An antibody Fv against a YolD-like protein

The surface this antibody covered was a patch of beta strands and adjoining loops, mixing hydrophobic and charged side chains, on a YolD-like family protein from Bacillaceae. Every structure and outcome here came from a prediction model, and real binding may differ.

The target sequence was: MSIMPNEKAMDIQRSMSLAMEYQREISVIYLQNGQILHFIGFIHYWNEETDDIRIINTFGDIIRLKLDEVVILYVLEANSLNINTGHHNL

The starting Fv was: VH: EVQLVESGGGLVQPKGSLKLSCAASGFTFNDFSMNWVRQAPGKGLEWVARITNDIMSYVTYYADSVKDRFTISRDDSQSMLYLQMNNLKTEDTAMYYCVRGMMDYWGQGTSVTVSS VL: DIQMTQSPASLSASVGETVTITCRASGNVGYELAWFQQKQGKSPQLLVYNTYYLKDGVPSRFSGSGSGTQYSLKINSLQPEDFGSYYCQHSDLTSATFGGGTKLEIK

Structure prediction before any mutation:
């Protein structure tokens, strides 16, 4: 199974936009220096022109990524009581 | 490999002071918040303090039990974490652990005993 | 502050059994819930973070679940190396709180 690089990048960018808009945690699997790594946090900074991404977790830890280092990115569901149900985005 | 090595523990009298140190290596220290967590003999874990990194402006947070008596600090140029403990009480007797950010790496601990 | 009530306080089980440890929060902690293992005489080690995710190297027989105020750690097919103490923990930027612990002993 393969996804063309342009389509993969657009899917990730849509997920990032949704996460930032709705202030959602993300789960990201990324490749750096030949290692597959995992991080959970909030997108703190995204420069769409340079593809620089900075993610911060609830401990205040930070990772720095380029968009092309992202293998997969999930937007996590909020686990709180009924916040207004008008947000049905995927 | 990530390493955290605590030092500075020992025996101290009530109302005394002690400063703990933690030497960090194997990771970019400046990217992480740091914590102290303690464990009294035969008891559970108690978070003591956190200090954030430079991007988060080095903000400090403390458990109520130690607030105004303990001061957490860091020296990023030397990859060192510190805990200044003042006005010590017997309840402060514990193993003190240096703990990285999301608590994924822990040191081996340094023992503090507060006793007459 | 959020308080974490962990149960049971102690548990005896045989190798090969499946056990579940629970943690109740005094308020909604979302997904910000971790589990730690501490073997006798050793420092704690992270097992599960953000409710569901295993730290690298943790065997798949461990699993975390829960939401809101109720969380569980399940250990399938216990192995000899799994005996020890387990702690749940909630953390946000400003604080961290551990549960009281569960001592898992060999029957």
């Amino acid at each position: 199974m393969s996804i063309m690089p342009n389509e993969k990048a657009m899917d990730i960018q849509r997920s990032m936009s949704l996460a930032m808009e709705y202030q959602r945690e993300i789960s990201v699997i990324y490749l750096q220096n030949g290692q597959i790594l995992h991080f959970i946090g909030f997108i703190h900074y995204w420069n769409e022109e340079t593809d620089d991404i900075r993610i911060i977790n609830t401990f205040g830890d930070i990772i720095r990524l380029k968009l092309d280092e992202v293998v997969i990115l999930y937007v996590l569901e909020a686990n709180s009581l009924n916040i207004n149900t008008g947000h049905h985005n995927l | 490999e990530v390493q955290l090595v605590e030092s500075g523990g020992g025996l101290v009298q009530p109302k005394g002071s002690l400063k703990l140190s933690c030497a960090a290596s194997g990771f970019t220290f400046n990217d992480f918040s740091m914590n102290w967590v303690r464990q009294a003999p035969g008891k559970g874990l108690e978070w003591v303090a956190r200090i954030t990194n430079d991007i988060m402006s080095y903000v400090t947070y403390y458990a109520d039990s130690v607030k105004d008596r303990f001061t957490i600090s860091r020296d990023d140029s030397q990859s060192m974490l510190y805990l200044q403990m003042n006005n010590l009480k017997t309840e402060d007797t514990a193993m003190y652990y240096c703990v990285r950010g999301m608590m994924d790496y822990w040191g081996q601990g340094t023992s503090v005993t507060v006793s007459s | 502050d959020i308080q974490m009530t962990q149960s049971p306080a102690s548990l005896s089980a045989s190798v090969g059994e499946t056990v579940t440890i629970t943690c109740r929060a005094s308020g909604n902690v979302g997904y910000e819930l971790a589990w730690f293992q501490q073997k006798q005489g050793k420092s704690p080690q992270l097992l599960v973070y953000n409710t569901y995710y295993l730290k690298d190297g943790v065997p798949s027989r461990f699993s975390g679940s829960g939401s809101g105020t109720q969380y569980s750690l399940k250990i399938n097919s216990l192995q000899p190396e799994d005996f020890g103490s387990y702690y749940c923990q909630h953390s946000d930027l400003t604080s961290a709180t551990f549960g009281g612990g569960t001592k898992l002993e060999i029957k």

Numbering ran sequentially along each chain, with no antibody scheme, and residues labelled heavy or light belong to the binder. At the start, the heavy chain lay along target residues F59 to R64, while the light chain covered the target's H38, I40 and T58. Each variant was built on the best design so far, the reference, and compared with it.

With light E32->K, predicted binding moved upward. The glutamate in CDR-L1 had hydrogen-bonded to target T58, but it sat close to another negative charge, target E25. Lysine gave up the T58 contact and formed a salt bridge with E25. Turning repulsion into attraction probably explained the gain, and this variant became the reference.

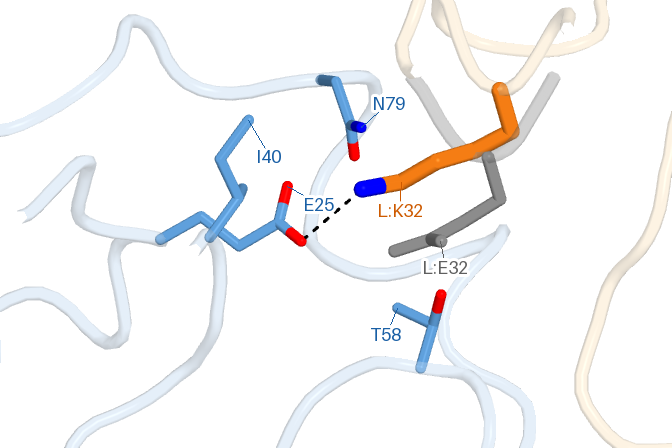
Light E32->K near target E25, I40, T58 and N79, with the old side chain gray, the new one orange and the target's residues blue. Only one of the repeated predictions is pictured each time, with dashes for its possible hydrogen bonds; some don't hold up in repeat predictions, and the text doesn't count them.

With heavy D31->N + heavy F32->M + light Y53->L, the modelled binder held the target far less firmly. In CDR-H1, heavy N31 kept the backbone hydrogen bond to target I62 but reduced a salt bridge with target R64 to a neutral hydrogen bond. Heavy M32 still touched target D61. In CDR-L2, light L53 lost the tyrosine's contact with target I40, and light Y49 lost its packing against target H38. Any of these changes could have contributed.

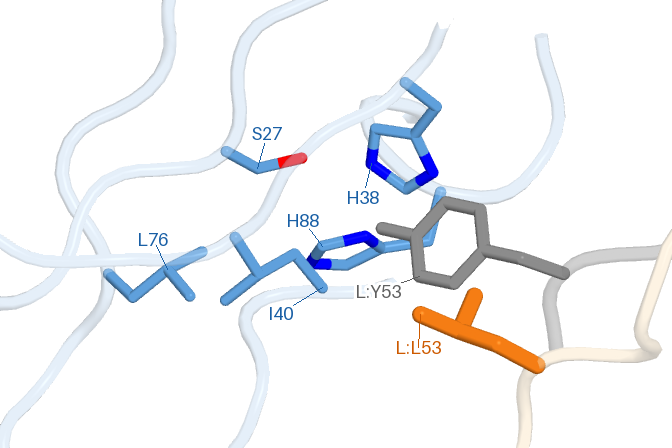
Light Y53->L near target S27, H38, I40 and L76.

The heavy D31->T + heavy G101->N + light S91->A variant showed sharply reduced predicted binding. The model could not place it reliably, so its new contacts were unknown. Threonine removed the charge facing target R64, while the other two mutations altered small CDR3 residues beside target F59.

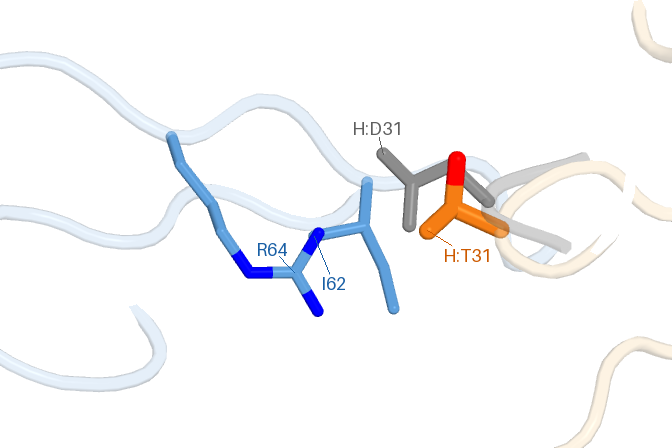
Heavy D31->T, laid onto the reference's pose, near target I62 and R64.

Per the model, binding after heavy R50->F fell steeply, and no dependable complex emerged. This CDR-H2 arginine had only grazed target F59 in the reference, so its contacts did not explain the loss. It may have helped to shape the binding site.

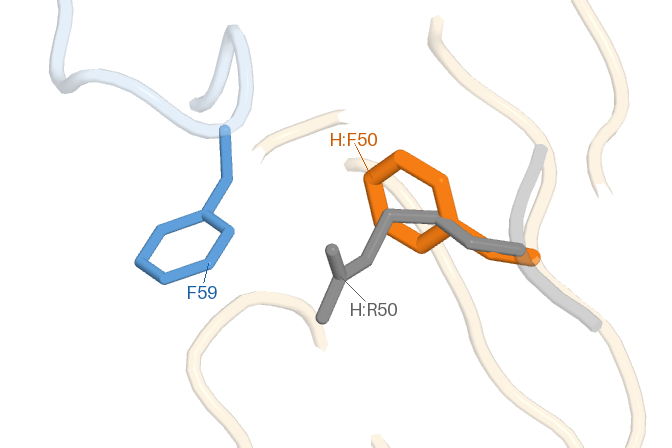
Heavy R50->F beside target F59.

With heavy D31->V + heavy G101->N + light Y53->F + light L93->P, the binder was predicted to hold the target much less firmly. Its placement was uncertain. Valine could not pair with the charge of target R64, and proline, lacking an amide hydrogen, may have disrupted the backbone hydrogen bond between light L93 and target T58.

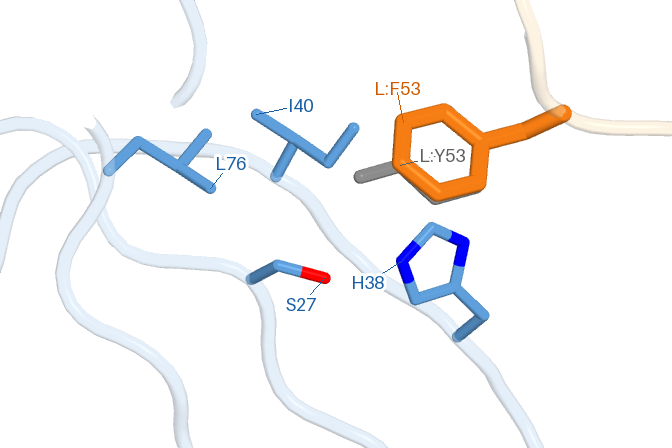
Light Y53->F, laid onto the reference's pose, near target S27, H38, I40 and L76.

The heavy I55->L + light Y49->K + light N50->Y + light Y53->F variant showed essentially unchanged predicted binding. Heavy L55 touched target I56 and I62, light K49 hydrogen-bonded to the backbone of target H38, light Y50 covered target I40, and light F53 added target S27 to its neighbours. But the binder shifted, and heavy S33 and M102 lost hydrogen bonds to target F59 and D61, respectively. Gains and losses apparently cancelled, and the reference stayed.

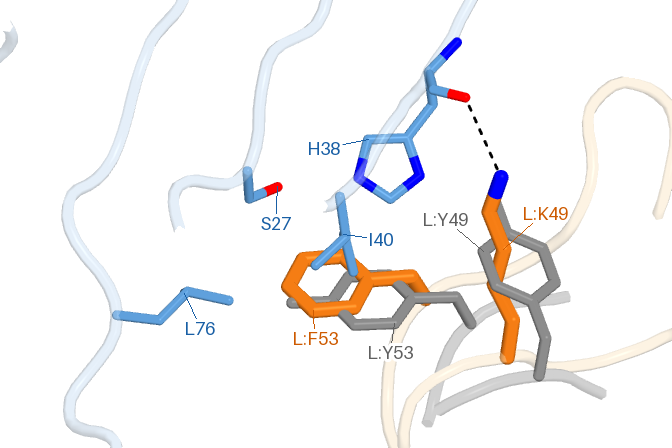
Light Y53->F and light Y49->K near target S27, H38, I40 and L76.

After light T94->S, computed binding moved neither up nor down. The pose shifted, but neither residue at this CDR-L3 position made lasting contact with the target. The mutation was not kept.

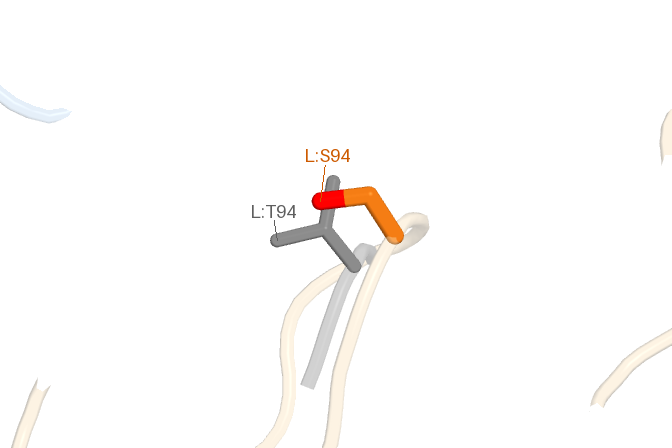
Light T94->S, with no target residue close enough to be drawn.

With heavy F32->Y + light V29->I + light K55->L + light S91->G, the modelled binder held the target more firmly. Heavy Y32 rested against target D61 as the phenylalanine had, light G91 made less contact with target F59 than the serine, and light positions 29 and 55 had no stable target contact before or after. The contacts left the gain unexplained, and all four mutations entered the reference together.

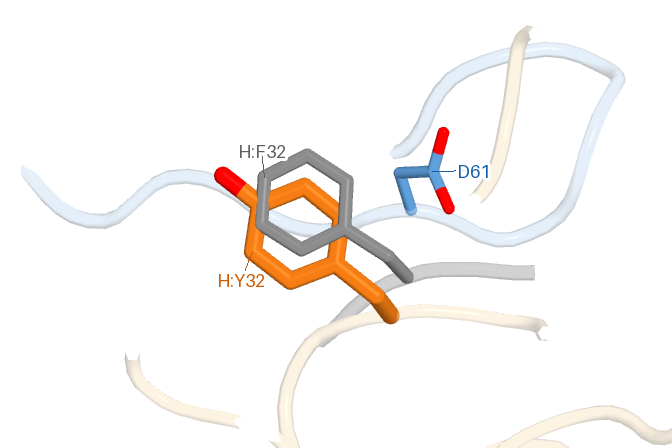
Heavy F32->Y beside target D61.

The heavy I55->E variant showed about the same predicted binding. Isoleucine in CDR-H2 had leaned on target R54 and I62. Glutamate kept the I62 contact, made a salt bridge with R54 and hydrogen-bonded to target H44. The cost of stripping water from the charges may have offset these bonds, and isoleucine stayed.

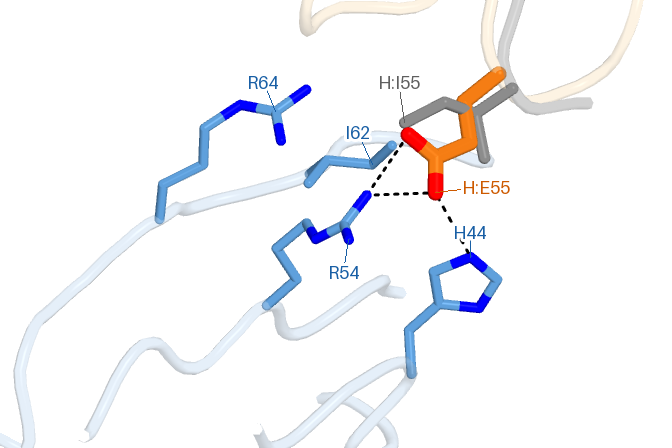
Heavy I55->E among target H44, R54, I62 and R64.

Per the model, binding after heavy D31->N + heavy Y32->N + light D92->Y + light L93->R moved downward. The salt bridge to target R64 again became a hydrogen bond, although heavy N32 gained a hydrogen bond to target D61. Light Y92 remained marginal, and light R93 kept the backbone bond to target T58 but lost the leucine's contact with target F59. The binder also shifted, parting heavy M56 from target I56. The lost charge pair and hydrophobic contacts were plausible causes.

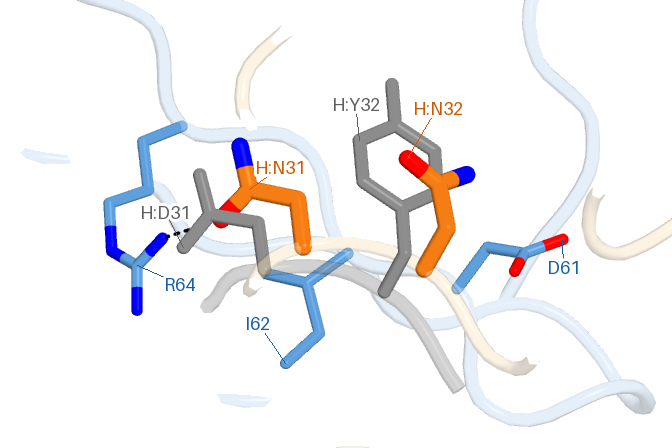
Heavy D31->N and heavy Y32->N near target D61, I62 and R64.

With heavy D31->M + light Y53->T + light G91->R, the binder was expected to hold the target far less firmly, and the model settled on no clear arrangement. Methionine removed the acidic partner of target R64, threonine shortened a side chain covering target H38 and I40, and arginine may have crowded target F59.

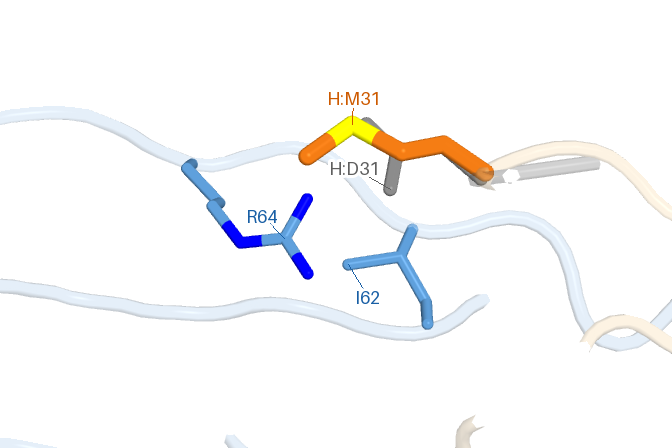
Heavy D31->M, laid onto the reference's pose, near target I62 and R64.

The heavy D31->R + heavy I55->D + light Y49->L + light Q89->R variant showed greatly reduced predicted binding, again without a trustworthy complex. On the reference's geometry, heavy R31 would have faced the like charge of target R64. Light L49 could not make the tyrosine's hydrogen bond to target H38, and light R89 brought a charge near target F59. The individual effects could not be separated.

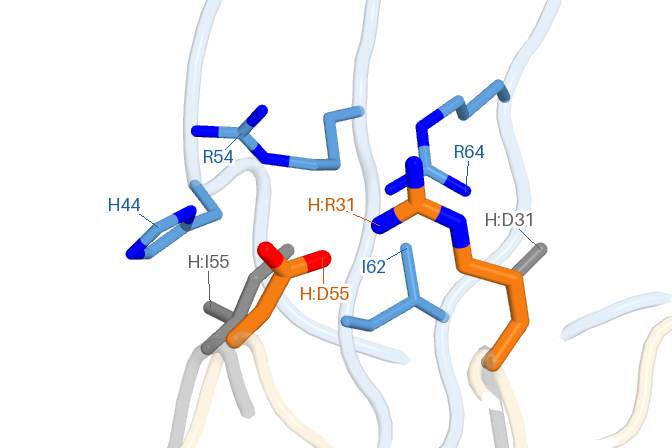
Heavy D31->R and heavy I55->D, laid onto the reference's pose, near target H44, R54, I62 and R64.

After light Y53->H, modelled binding went down. Histidine touched target H38 and I40 just as tyrosine had, so no missing contact accounted for the drop. Its more polar ring may have been a poorer cover for the hydrophobic I40.

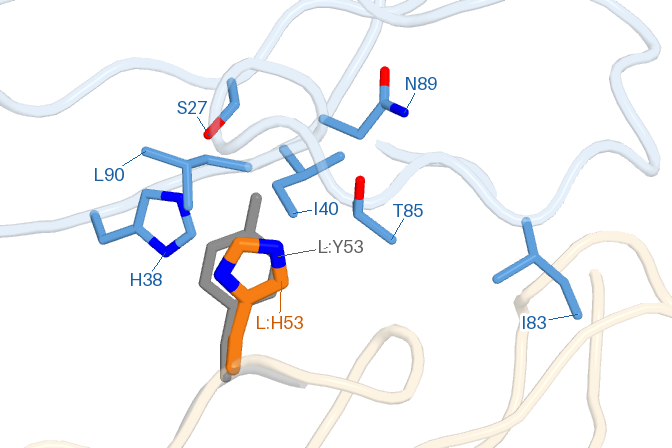
Light Y53->H near target S27, H38 and I40.

With heavy Y32->N + heavy N53->K + light Y53->F, the predicted hold on the target was much weaker, and the pose was unresolved. Heavy N32 and light F53 had each appeared in variants that retained a pose. That cast suspicion, without proof, on the lysine, which replaced an asparagine hydrogen-bonded to the backbone of target G60.

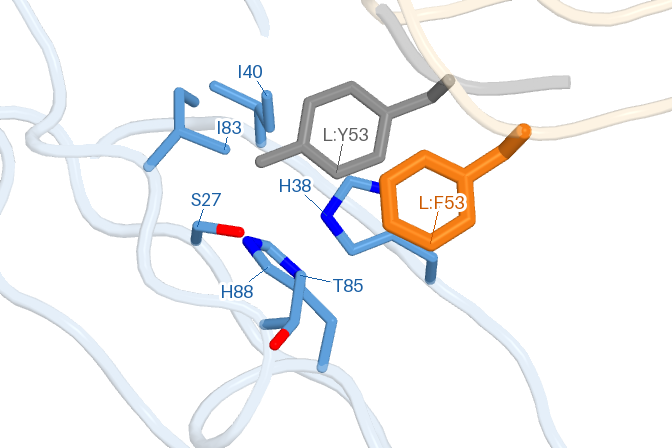
Light Y53->F near target S27, H38 and I40.

The light Y49->A + light N50->I + light G91->E + light L93->I variant showed a large fall in predicted binding and could not be positioned with confidence. Alanine removed the ring that had met target H38, and isoleucines replaced residues touching target I40 and F59. Glutamate placed a charge beside the nonpolar F59, possibly a further penalty.

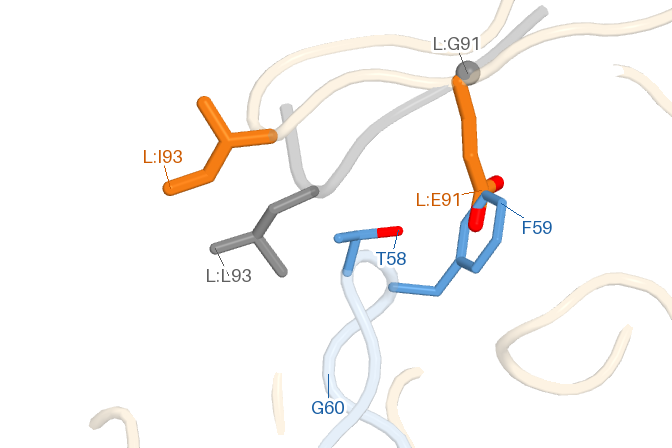
Light L93->I and light G91->E, laid onto the reference's pose, near target T58, F59 and G60.

Per the model, binding after heavy I55->Y + light Y53->I + light D56->Y moved upward. Light D56 had only brushed target I36, whereas the tyrosine lay against target I29, I36 and H38, and its backbone hydrogen-bonded to H38. Light I53 traded target H38 for L76 while keeping I40, and heavy Y55 traded target R54 for I56 while keeping I62. The binder shifted, costing heavy S33 and M102 their hydrogen bonds to target F59 and D61, respectively. Broader hydrophobic coverage probably outweighed those losses, though no single mutation could be credited. This became the reference.

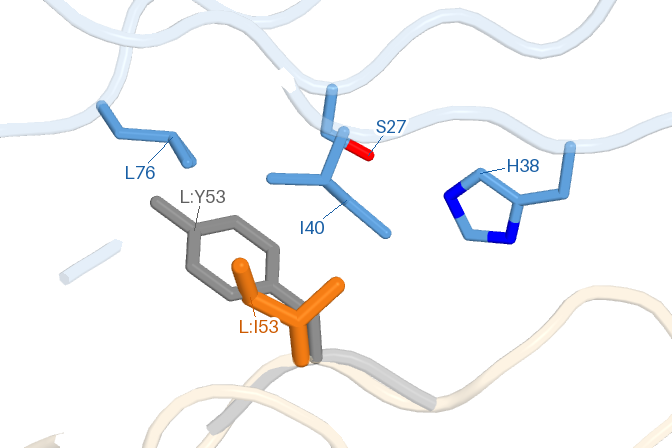
Light Y53->I, with the old binder laid onto the new pose, near target S27, H38, I40 and L76.

With light Y49->R + light N50->K + light D92->N, the modelled binder held the target less firmly. Light N50, which by now hydrogen-bonded to target E25, became a lysine that formed a salt bridge there, but light K32 lost its own. The two lysines seemed to compete for one acid. Light R49 and heavy M102 also loosened their contact with target I40, while light N92 remained peripheral.

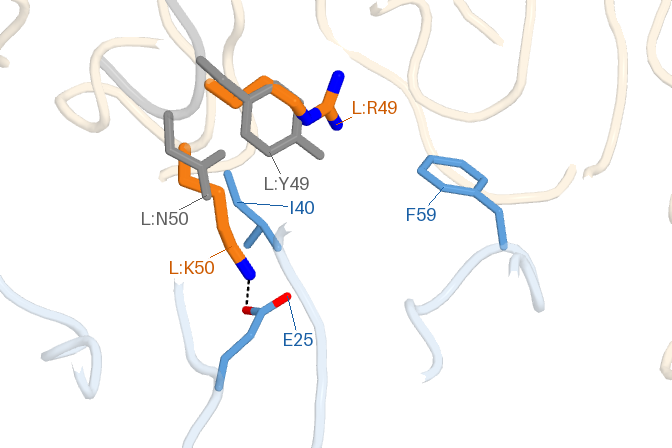
Light N50->K and light Y49->R near target E25, I40 and F59.

The heavy N53->L + light Y31->W + light N50->Q + light D92->E variant showed reduced predicted binding. Heavy L53 exchanged the hydrogen bond to target G60 for contact with target I62, although heavy Y55 picked up a bond to that backbone. The light-chain replacements kept their predecessors' contacts with target N79, E25 and F59. Light K32, however, again lost its salt bridge to target E25, a likely contributor.

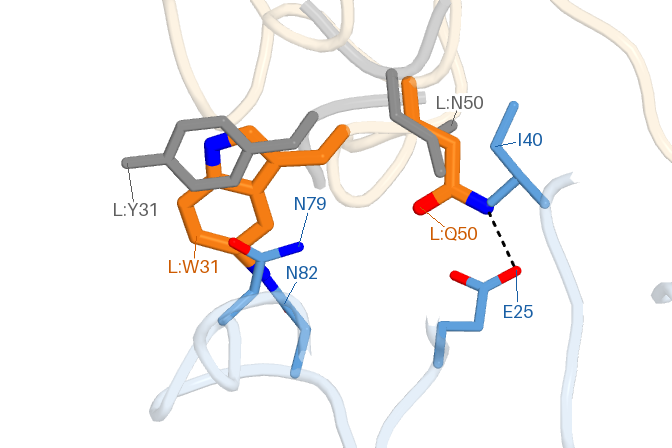
Light Y31->W and light N50->Q near target E25, I40, N79 and N82.

The best design overall carried heavy F32->Y + heavy I55->Y + light V29->I + light E32->K + light Y53->I + light K55->L + light D56->Y + light S91->G. It was predicted to bind far better than the start, with a confidently modelled interface.

Its sequence was: VH: EVQLVESGGGLVQPKGSLKLSCAASGFTFNDYSMNWVRQAPGKGLEWVARITNDYMSYVTYYADSVKDRFTISRDDSQSMLYLQMNNLKTEDTAMYYCVRGMMDYWGQGTSVTVSS VL: DIQMTQSPASLSASVGETVTITCRASGNIGYKLAWFQQKQGKSPQLLVYNTYILLYGVPSRFSGSGSGTQYSLKINSLQPEDFGSYYCQHGDLTSATFGGGTKLEIK

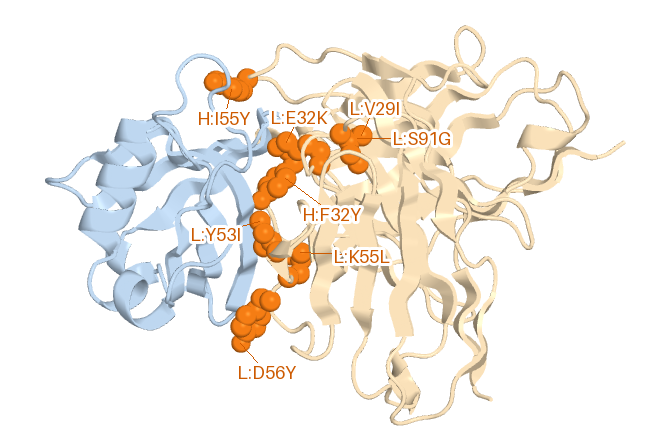
The whole final complex, with the target pale blue, the binder pale orange and side chains that differ from the start as orange spheres.

What the predictions favored, first, was matching the target's charges: lysine at light 32 for target E25, with a neutral asparagine beside it at light 50, and aspartate at heavy 31 for target R64. Every variant replacing that aspartate fared worse, though always alongside other mutations. Along target G60 to I62, they favored hydrogen bonds from heavy D31, S33 and N53. Around target F59, they favored keeping heavy R50, heavy M102 and light L93, with a small residue at light 91.

Across target I29, I36, H38, I40 and L76, the favored cover was hydrophobic or aromatic, supplied by light Y49, I53, L55 and Y56. Heavy 55 was more tolerant, ending as a tyrosine against target I56 and I62. The predictions argued against an acid at light 32, phenylalanine at heavy 50 and histidine at light 53, and, less directly, against large charged residues at light 91 or changes that pulled light K32 away from target E25.